# A minibinder against a putative gamma-glutamylcyclotransferase from Zhongshania

The binder covered a patch of Zhongshania putative gamma-glutamylcyclotransferase made largely of loops, bordered by a strand and helical segments. All structures and effects on binding were computed, and none was checked by experiment.

Target sequence: MTVVFTYGSLMCDDIMAAVTGSDTLLNEAAVLAGYKRYAILDEAFPAVVAEPLASVVGKVYTGVDETNLARLDAFEGEWYSRKSLQVRGVDEQSINAEVYVLRPEYSSVLAPWSWSYEYFLEHGRQAFMAQYIGYQRLFDR

Starting binder, 77 residues: GEEEEEEEVREEFYEEIFKELIKNGINPDNAEKIVKRWYKDYKKFDKEQRKEAKEEAKTYIAKNGGEKLLPILLLFR

In silico complex, binder last:
């Protein structure tokens, strides 16, 4: 069983469930220190890279099994590597979590500004789900 | 009306970001390519988001300098 820290589209429980195949994963808010979350050019989803004075607010999901992880690894693809990092949960509890971090060779995909979860929910989520999750038909009713 | 406002948004972004890139060691031809690439996404923001994004871009340029920004040019091939 593994803990995964999410900071982008996977903070949406329905997206996380669709990708992992599990809708029973418990989650809670968490903060990843020493990283900054950037928008990606031409994409609705973000990436994080190391940046010592920054932090990222996101979620940890617990109870992630090997099948869930394999699906997450396949979903994230070649732009990211999965790293074991410490995040801070409720009451600043330290949690060891797996985090998908942008590989340095793909730094050119970054926009020079922060990614906004609110903007994603308002403007990017539907297109993202259609492109990556296959939900477009369900939303076109 | 809207064409005038869009052109003003583009001109302001180009001028400010180009200036920052030059200040941080990027030659003019490369600076223009980088600005053009970033503007494609920048123009989709509303007014408040553009103000924030533009200031963040200047900070990003200052932090990453010329050499770290050059890989973005490989996407134009």
């Amino acid at each position: 069983m593994t803990v995964v820290f999410t900071y982008g589209s996977l903070m949406c429980d329905d997206i996380m469930a669709a990708v992992t195949g599990s809708d029973t994963l418990l989650n809670e808010a968490a903060v990843l220190a020493g990283y900054k979350r950037y928008a990606i050019l031409d994409e609705a989803f973000p990436a994080v890279v190391a940046e010592p004075l920054a932090s990222v607010v996101g979620k940890v999901y617990t109870g992630v099994d090997e099948t869930n992880l394999a699906r997450l690894d396949a979903f994230e693809g070649e732009w990211y590597s999965r790293k074991s990092l410490q995040v801070r949960g409720v009451d600043e509890q330290s949690i060891n979590a797996e985090v998908y971090v942008l590989r340095p060779e793909y730094s050119s995909v970054l926009a020079p500004w922060s990614w906004s979860y609110e903007y994603f929910l308002e403007h990017g989520r539907q297109a993202f789900m259609a492109q990556y999750i296959g939900y477009q038909r369900l939303f076109d009713r | 009306g809207e064409e005038e406002e869009e052109e003003e948004v583009r001109e302001e972004f180009y001028e400010e970001i180009f200036k920052e890139l030059i200040k941080n060691g990027i030659n003019p031809d490369n600076a223009e390519k980088i600005v053009k690439r970033w503007y494609k996404d920048y123009k989709k923001f509303d007014k408040e988001q553009r103000k924030e994004a533009k200031e963040e871009a200047k900070t990003y340029i200052a932090k990453n300098g010329g050499e770290k920004l050059l890989p973005i040019l490989l996407l134009f091939r």

Binder helix 2 lay against target L41 and D42, helix 3 ran past target P112 and S114, and side chains from all three helices met target W113. Each variant was made from, and compared with, the best design so far, called the incumbent. Mutations always refer to the binder.

1. Q49F and K63H, both in helix 3, made predicted binding much weaker. Q49 had rested on target Y119, and K63 had formed a salt bridge with target E51. The variant could not be placed reliably, although the mostly uncharged histidine would be expected to pair less well with glutamate.

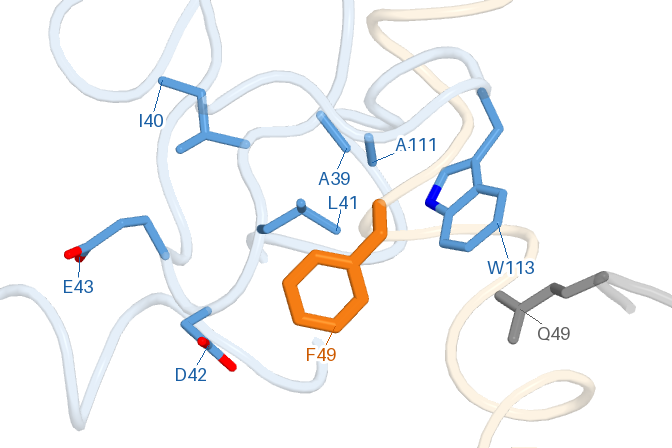
Q49F, overlaid on the incumbent's pose near target L41, D42 and W113, with the old side chain gray, the new one orange and target residues blue. Here and below, any dashes link polar atoms that lie close in one sampled model; a bond that most other predictions lack is treated as absent in the text.

2. With F45Y and Q49V, the binder was far less likely to bind, by the model. F45, in the loop after helix 2, had touched target W113 and Y119, the latter alongside Q49. No dependable pose emerged. Tyrosine retained the ring, whereas short, branched valine may have suited helix 3 poorly.

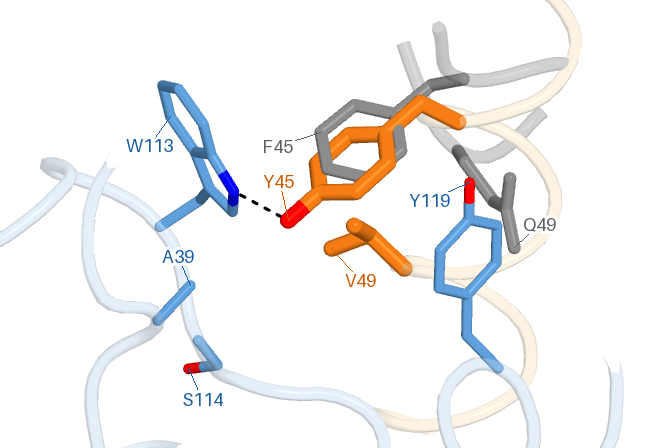
F45Y and Q49V near target W113, S114 and Y119.

3. The modelled interface deteriorated sharply with R37M and Y42D in helix 2. R37 had lain against target L41 and paired with target D42, while Y42 had contacted target W113. The new arrangement was uncertain, but removing a positive charge and adding a negative one plausibly disfavored this acidic spot.

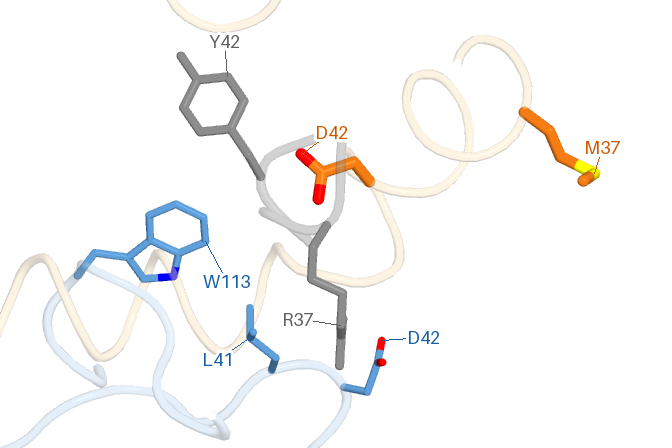
R37M and Y42D, overlaid on the incumbent's pose near target L41, D42 and W113.

4. D41S in helix 2 and Y60W in helix 3 strengthened predicted binding. Serine kept the aspartate's contact with target L41 and hydrogen bond to the target D42 backbone, without its like charge. Tryptophan kept the packing against target Y38 and P112 and added a hydrogen bond to that tyrosine. Binder K44 replaced R37 as the salt-bridge partner of target D42, R37 bonded to the target S108 backbone, and A57 lost its backbone bond to target P112. Either mutation could have helped, and both were carried forward.

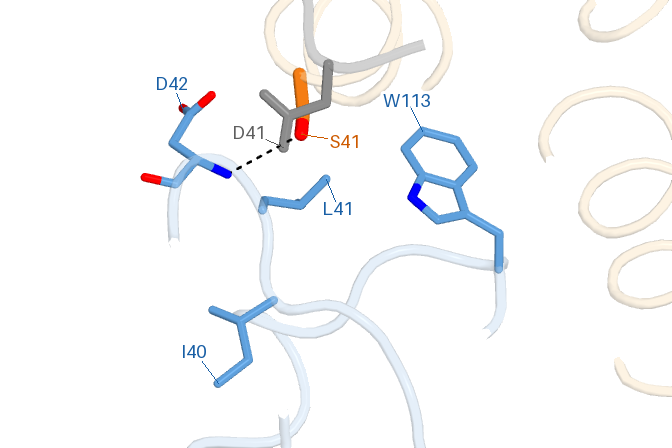
D41S near target L41, D42 and W113.

5. F45M and A57L left the binder much less likely to bind, by the model, and its placement was unresolved. Methionine removed the loop's ring from target W113 and Y119. Leucine may have crowded target P112, where the small helix 3 alanine had sat.

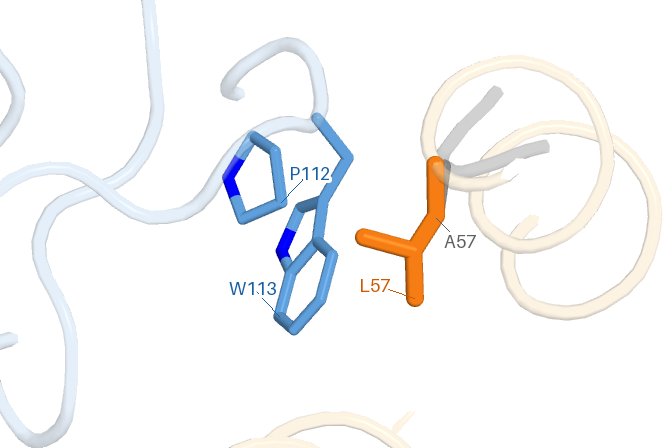
A57L near target P112 and W113.

6. Predicted binding was far weaker after F45N and L75T. F45 had lain against target W113 and Y119, and L75, late in helix 3, against target S108. Both replacements were smaller and more polar, which probably cost packing, though no trustworthy pose was available to show it.

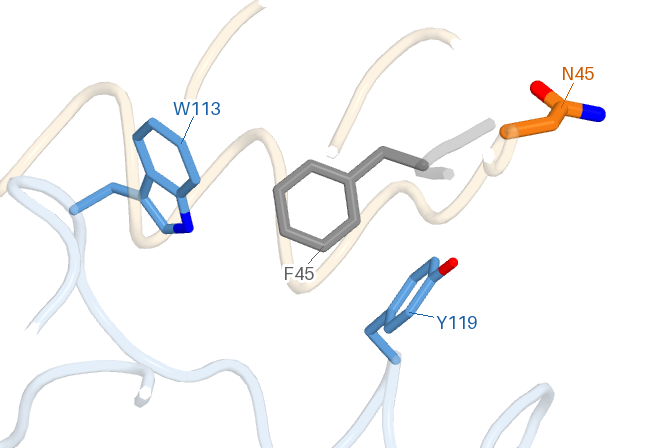
F45N, overlaid on the incumbent's pose near target W113 and Y119.

7. E56R and K68R, in helix 3, caused the modelled interface to deteriorate greatly, leaving the pose in doubt. E56 had contacted target W113 and hydrogen-bonded to the backbone and side chain of target S114, while K68 had paired with target E51. K68R conserved charge, so the reversal at 56 seemed the likelier cause.

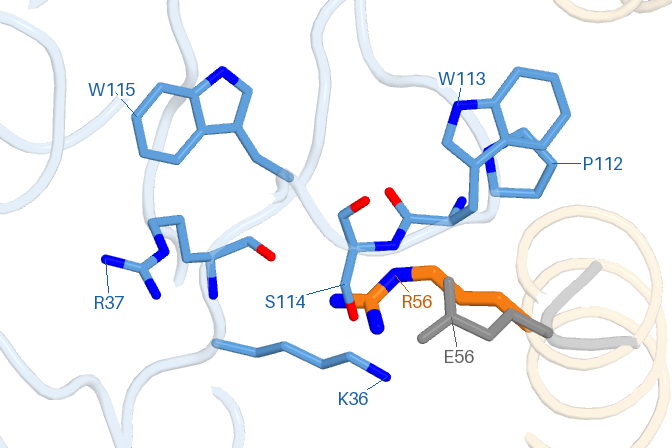
E56R, overlaid on the incumbent's pose near target K36, W113 and S114.

8. For S41L and F45I, predicted binding was much weaker. The helix 2 leucine touched target L41 and W113 but lacked serine's hydrogen bond to the target D42 backbone. The loop isoleucine kept target W113 but lost Y119. Binder K44 and D46 reached that tyrosine instead, with D46 coming near the like-charged target E122. The added hydrophobic contact apparently did not offset these changes.

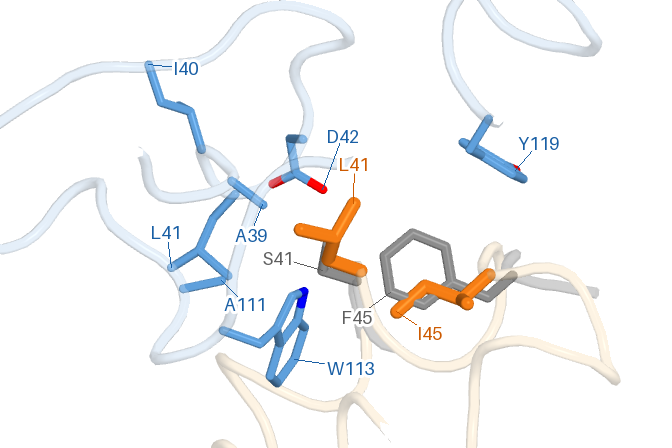
S41L and F45I near target L41, D42, W113 and Y119.

9. W60Y and K63A in helix 3 made the binder less likely to bind, by the model. The restored tyrosine still lay against target Y38 and P112 but lacked the hydrogen bond, and alanine gave up the salt bridge to target E51. Binder R37, S41 and K44 also lost contacts with target S108, L41 and D42, respectively, so the cost could not be assigned to one position.

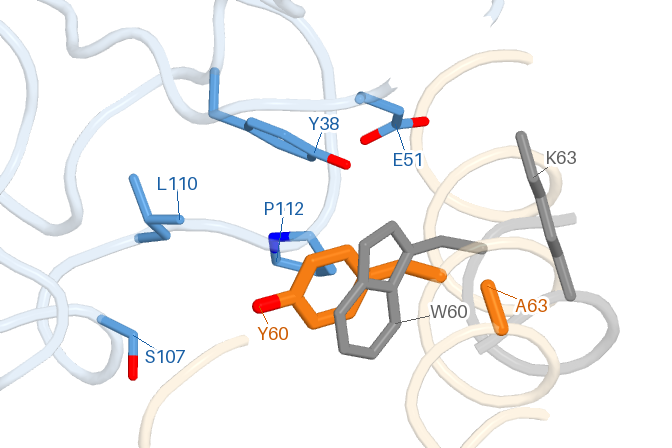
W60Y and K63A near target Y38, E51 and P112.

10. The modelled interface deteriorated severely with Y42M and E56L, and no reliable pose was found. Both original residues had flanked target W113, from helices 2 and 3. Methionine offered no ring, and leucine could not reproduce glutamate's side-chain hydrogen bonding to target S114.

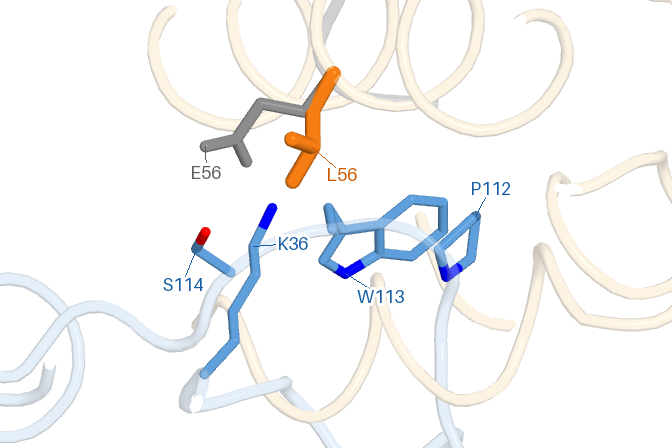
E56L, overlaid on the incumbent's pose near target P112, W113 and S114.

11. Y42G and P71V greatly weakened predicted binding. Y42 had rested against target W113, whereas P71 in helix 3 had only grazed target S107 and S108. The complex was poorly defined, but glycine removed a whole side chain and may also have loosened helix 2.

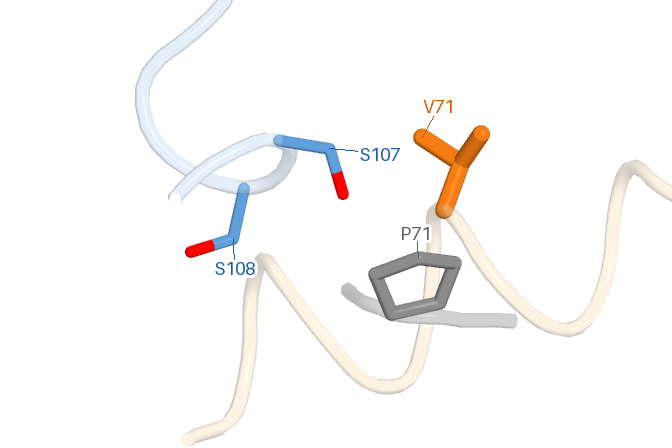
P71V, overlaid on the incumbent's pose near target S107 and S108.

12. With F45V and E56M, the binder was much less likely to bind, by the model. Valine held target W113 but no longer reached Y119, which binder D46 now touched. Methionine lay against target W113 and S114 without glutamate's hydrogen bonds, suggesting that packing alone was insufficient there. Binder R37 traded its bond to target S108 for a salt bridge with target D42.

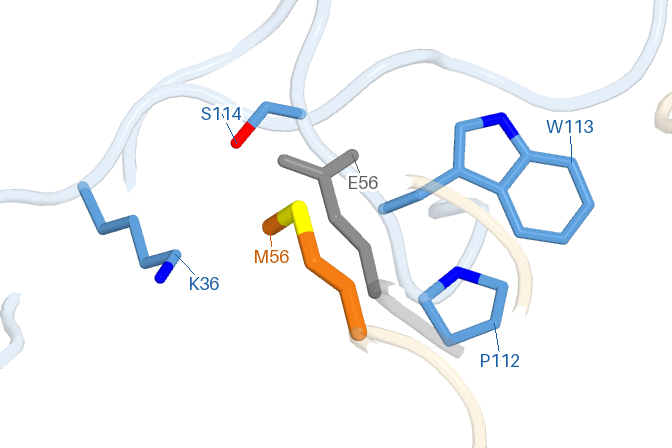
E56M near target P112, W113 and S114.

13. Predicted binding was weaker with S41V and A53S. Valine contacted target L41, D42 and W113 but, like leucine earlier, lost the hydrogen bond to the target backbone. The helix 3 serine kept alanine's contact with target W113, though its hydroxyl may have suited that ring less well. Binder D46 again approached the like-charged target E122.

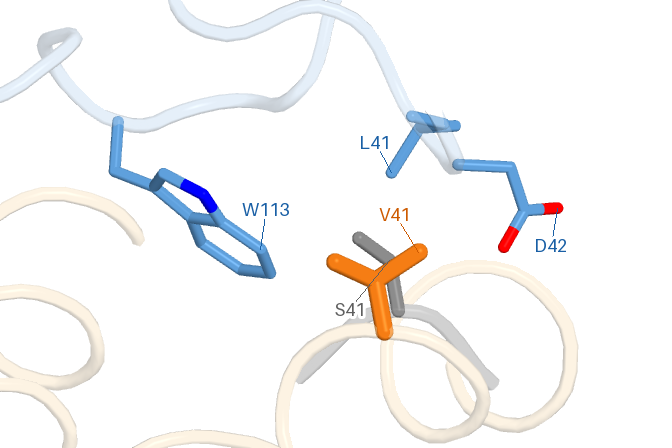
S41V near target L41, D42 and W113.

14. F45Y with Q49M improved the modelled interface. Tyrosine preserved the packing against target W113 and Y119 and added a hydrogen bond to W113. Methionine touched target S116 as well as Y119, and binder D46 gained a backbone hydrogen bond to target Y119. F45Y had fared badly in variant 2, so its value apparently depended on the partner at 49 or on the mutations adopted since. Both mutations entered the incumbent.

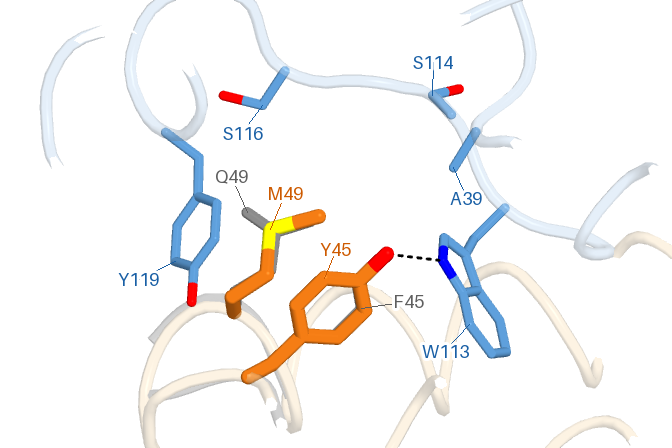
F45Y and Q49M near target W113, S116 and Y119.

15. A57T and N64E in helix 3 left predicted binding essentially unchanged. Threonine kept alanine's contact with target P112 but not W113. N64 had made no lasting contact, and glutamate brought a like charge near target E51. Binder F13 and I72 lost touch with target W113 and S108, respectively. The contacts did not explain why this cost so little, and the incumbent was retained.

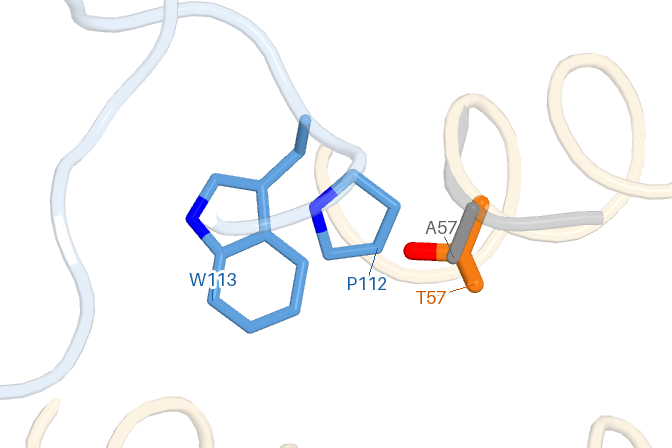
A57T near target P112 and W113.

16. Y42R and M49F made the binder far less likely to bind, by the model. Arginine still met target W113, while phenylalanine kept target Y119 but exchanged S116 for W113. Binder K44 gained a bond to the target E43 backbone, but F13 left target W113, and K40 and S41 stopped packing against target D42. The new side chains may have disturbed the fit around the tryptophan.

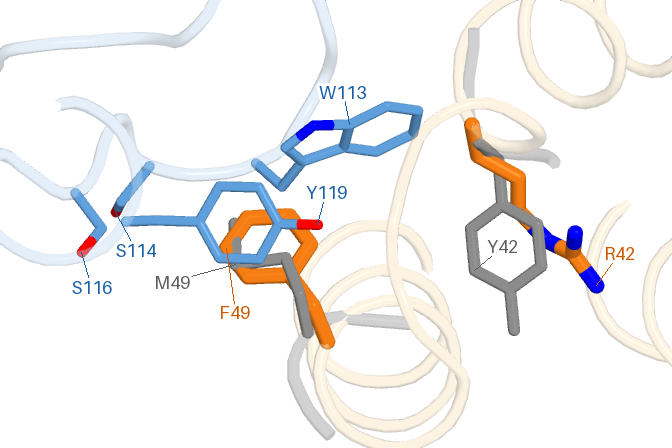
M49F and Y42R near target W113, S116 and Y119.

17. The modelled interface held about level with E20T and A57T, and the incumbent stayed. Position 20, in helix 1, made no persistent target contact before or after. T57 again touched only target P112. Binder S41 reached target W113 as F13 left it, and D46 lost its backbone bond to target Y119. With variant 15, this suggested that threonine was tolerated at 57.

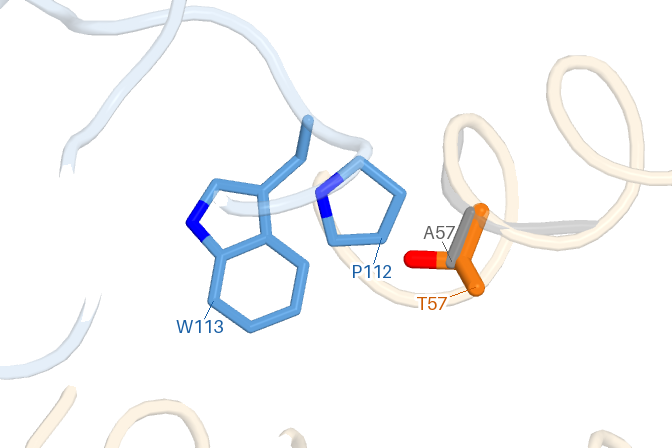
A57T near target P112 and W113.

The best design was variant 14, carrying D41S, F45Y, Q49M and Y60W. Its interface was confidently modelled, and its predicted binding was much stronger than that of the starting binder.

Final sequence: GEEEEEEEVREEFYEEIFKELIKNGINPDNAEKIVKRWYKSYKKYDKEMRKEAKEEAKTWIAKNGGEKLLPILLLFR

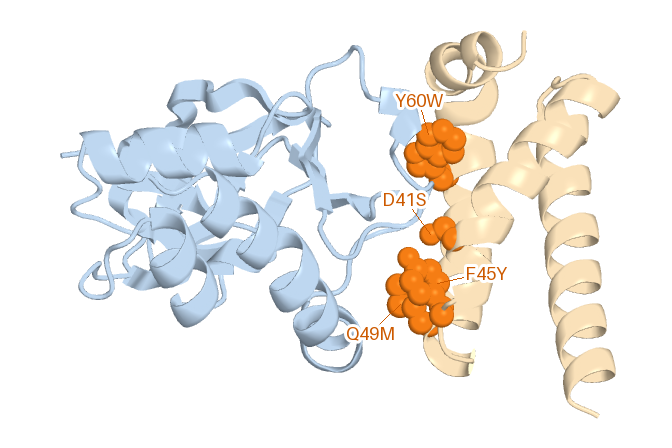
The final complex, with the target pale blue, the binder pale orange and side chains differing from the start as orange spheres.

Because mutations came in pairs, the preferences at single positions remained inferences. The predictions favored enclosing target W113 with aromatic binder residues F13, W38, Y42 and Y45, together with small residues at 53 and 57. They favored flexible methionine at 49 against target S116 and Y119, glutamate at 56 bonding to target S114, and tryptophan at 60 against target Y38 and P112. Near target D42, they favored a small, neutral hydrogen-bonding residue at 41, with basic R37 and K44 nearby. The changes to avoid, by the model, were loss of the ring at 42 or 45, hydrophobic residues at 41 or 56, charge reversal at 56, phenylalanine or valine at 49, and leucine at 57.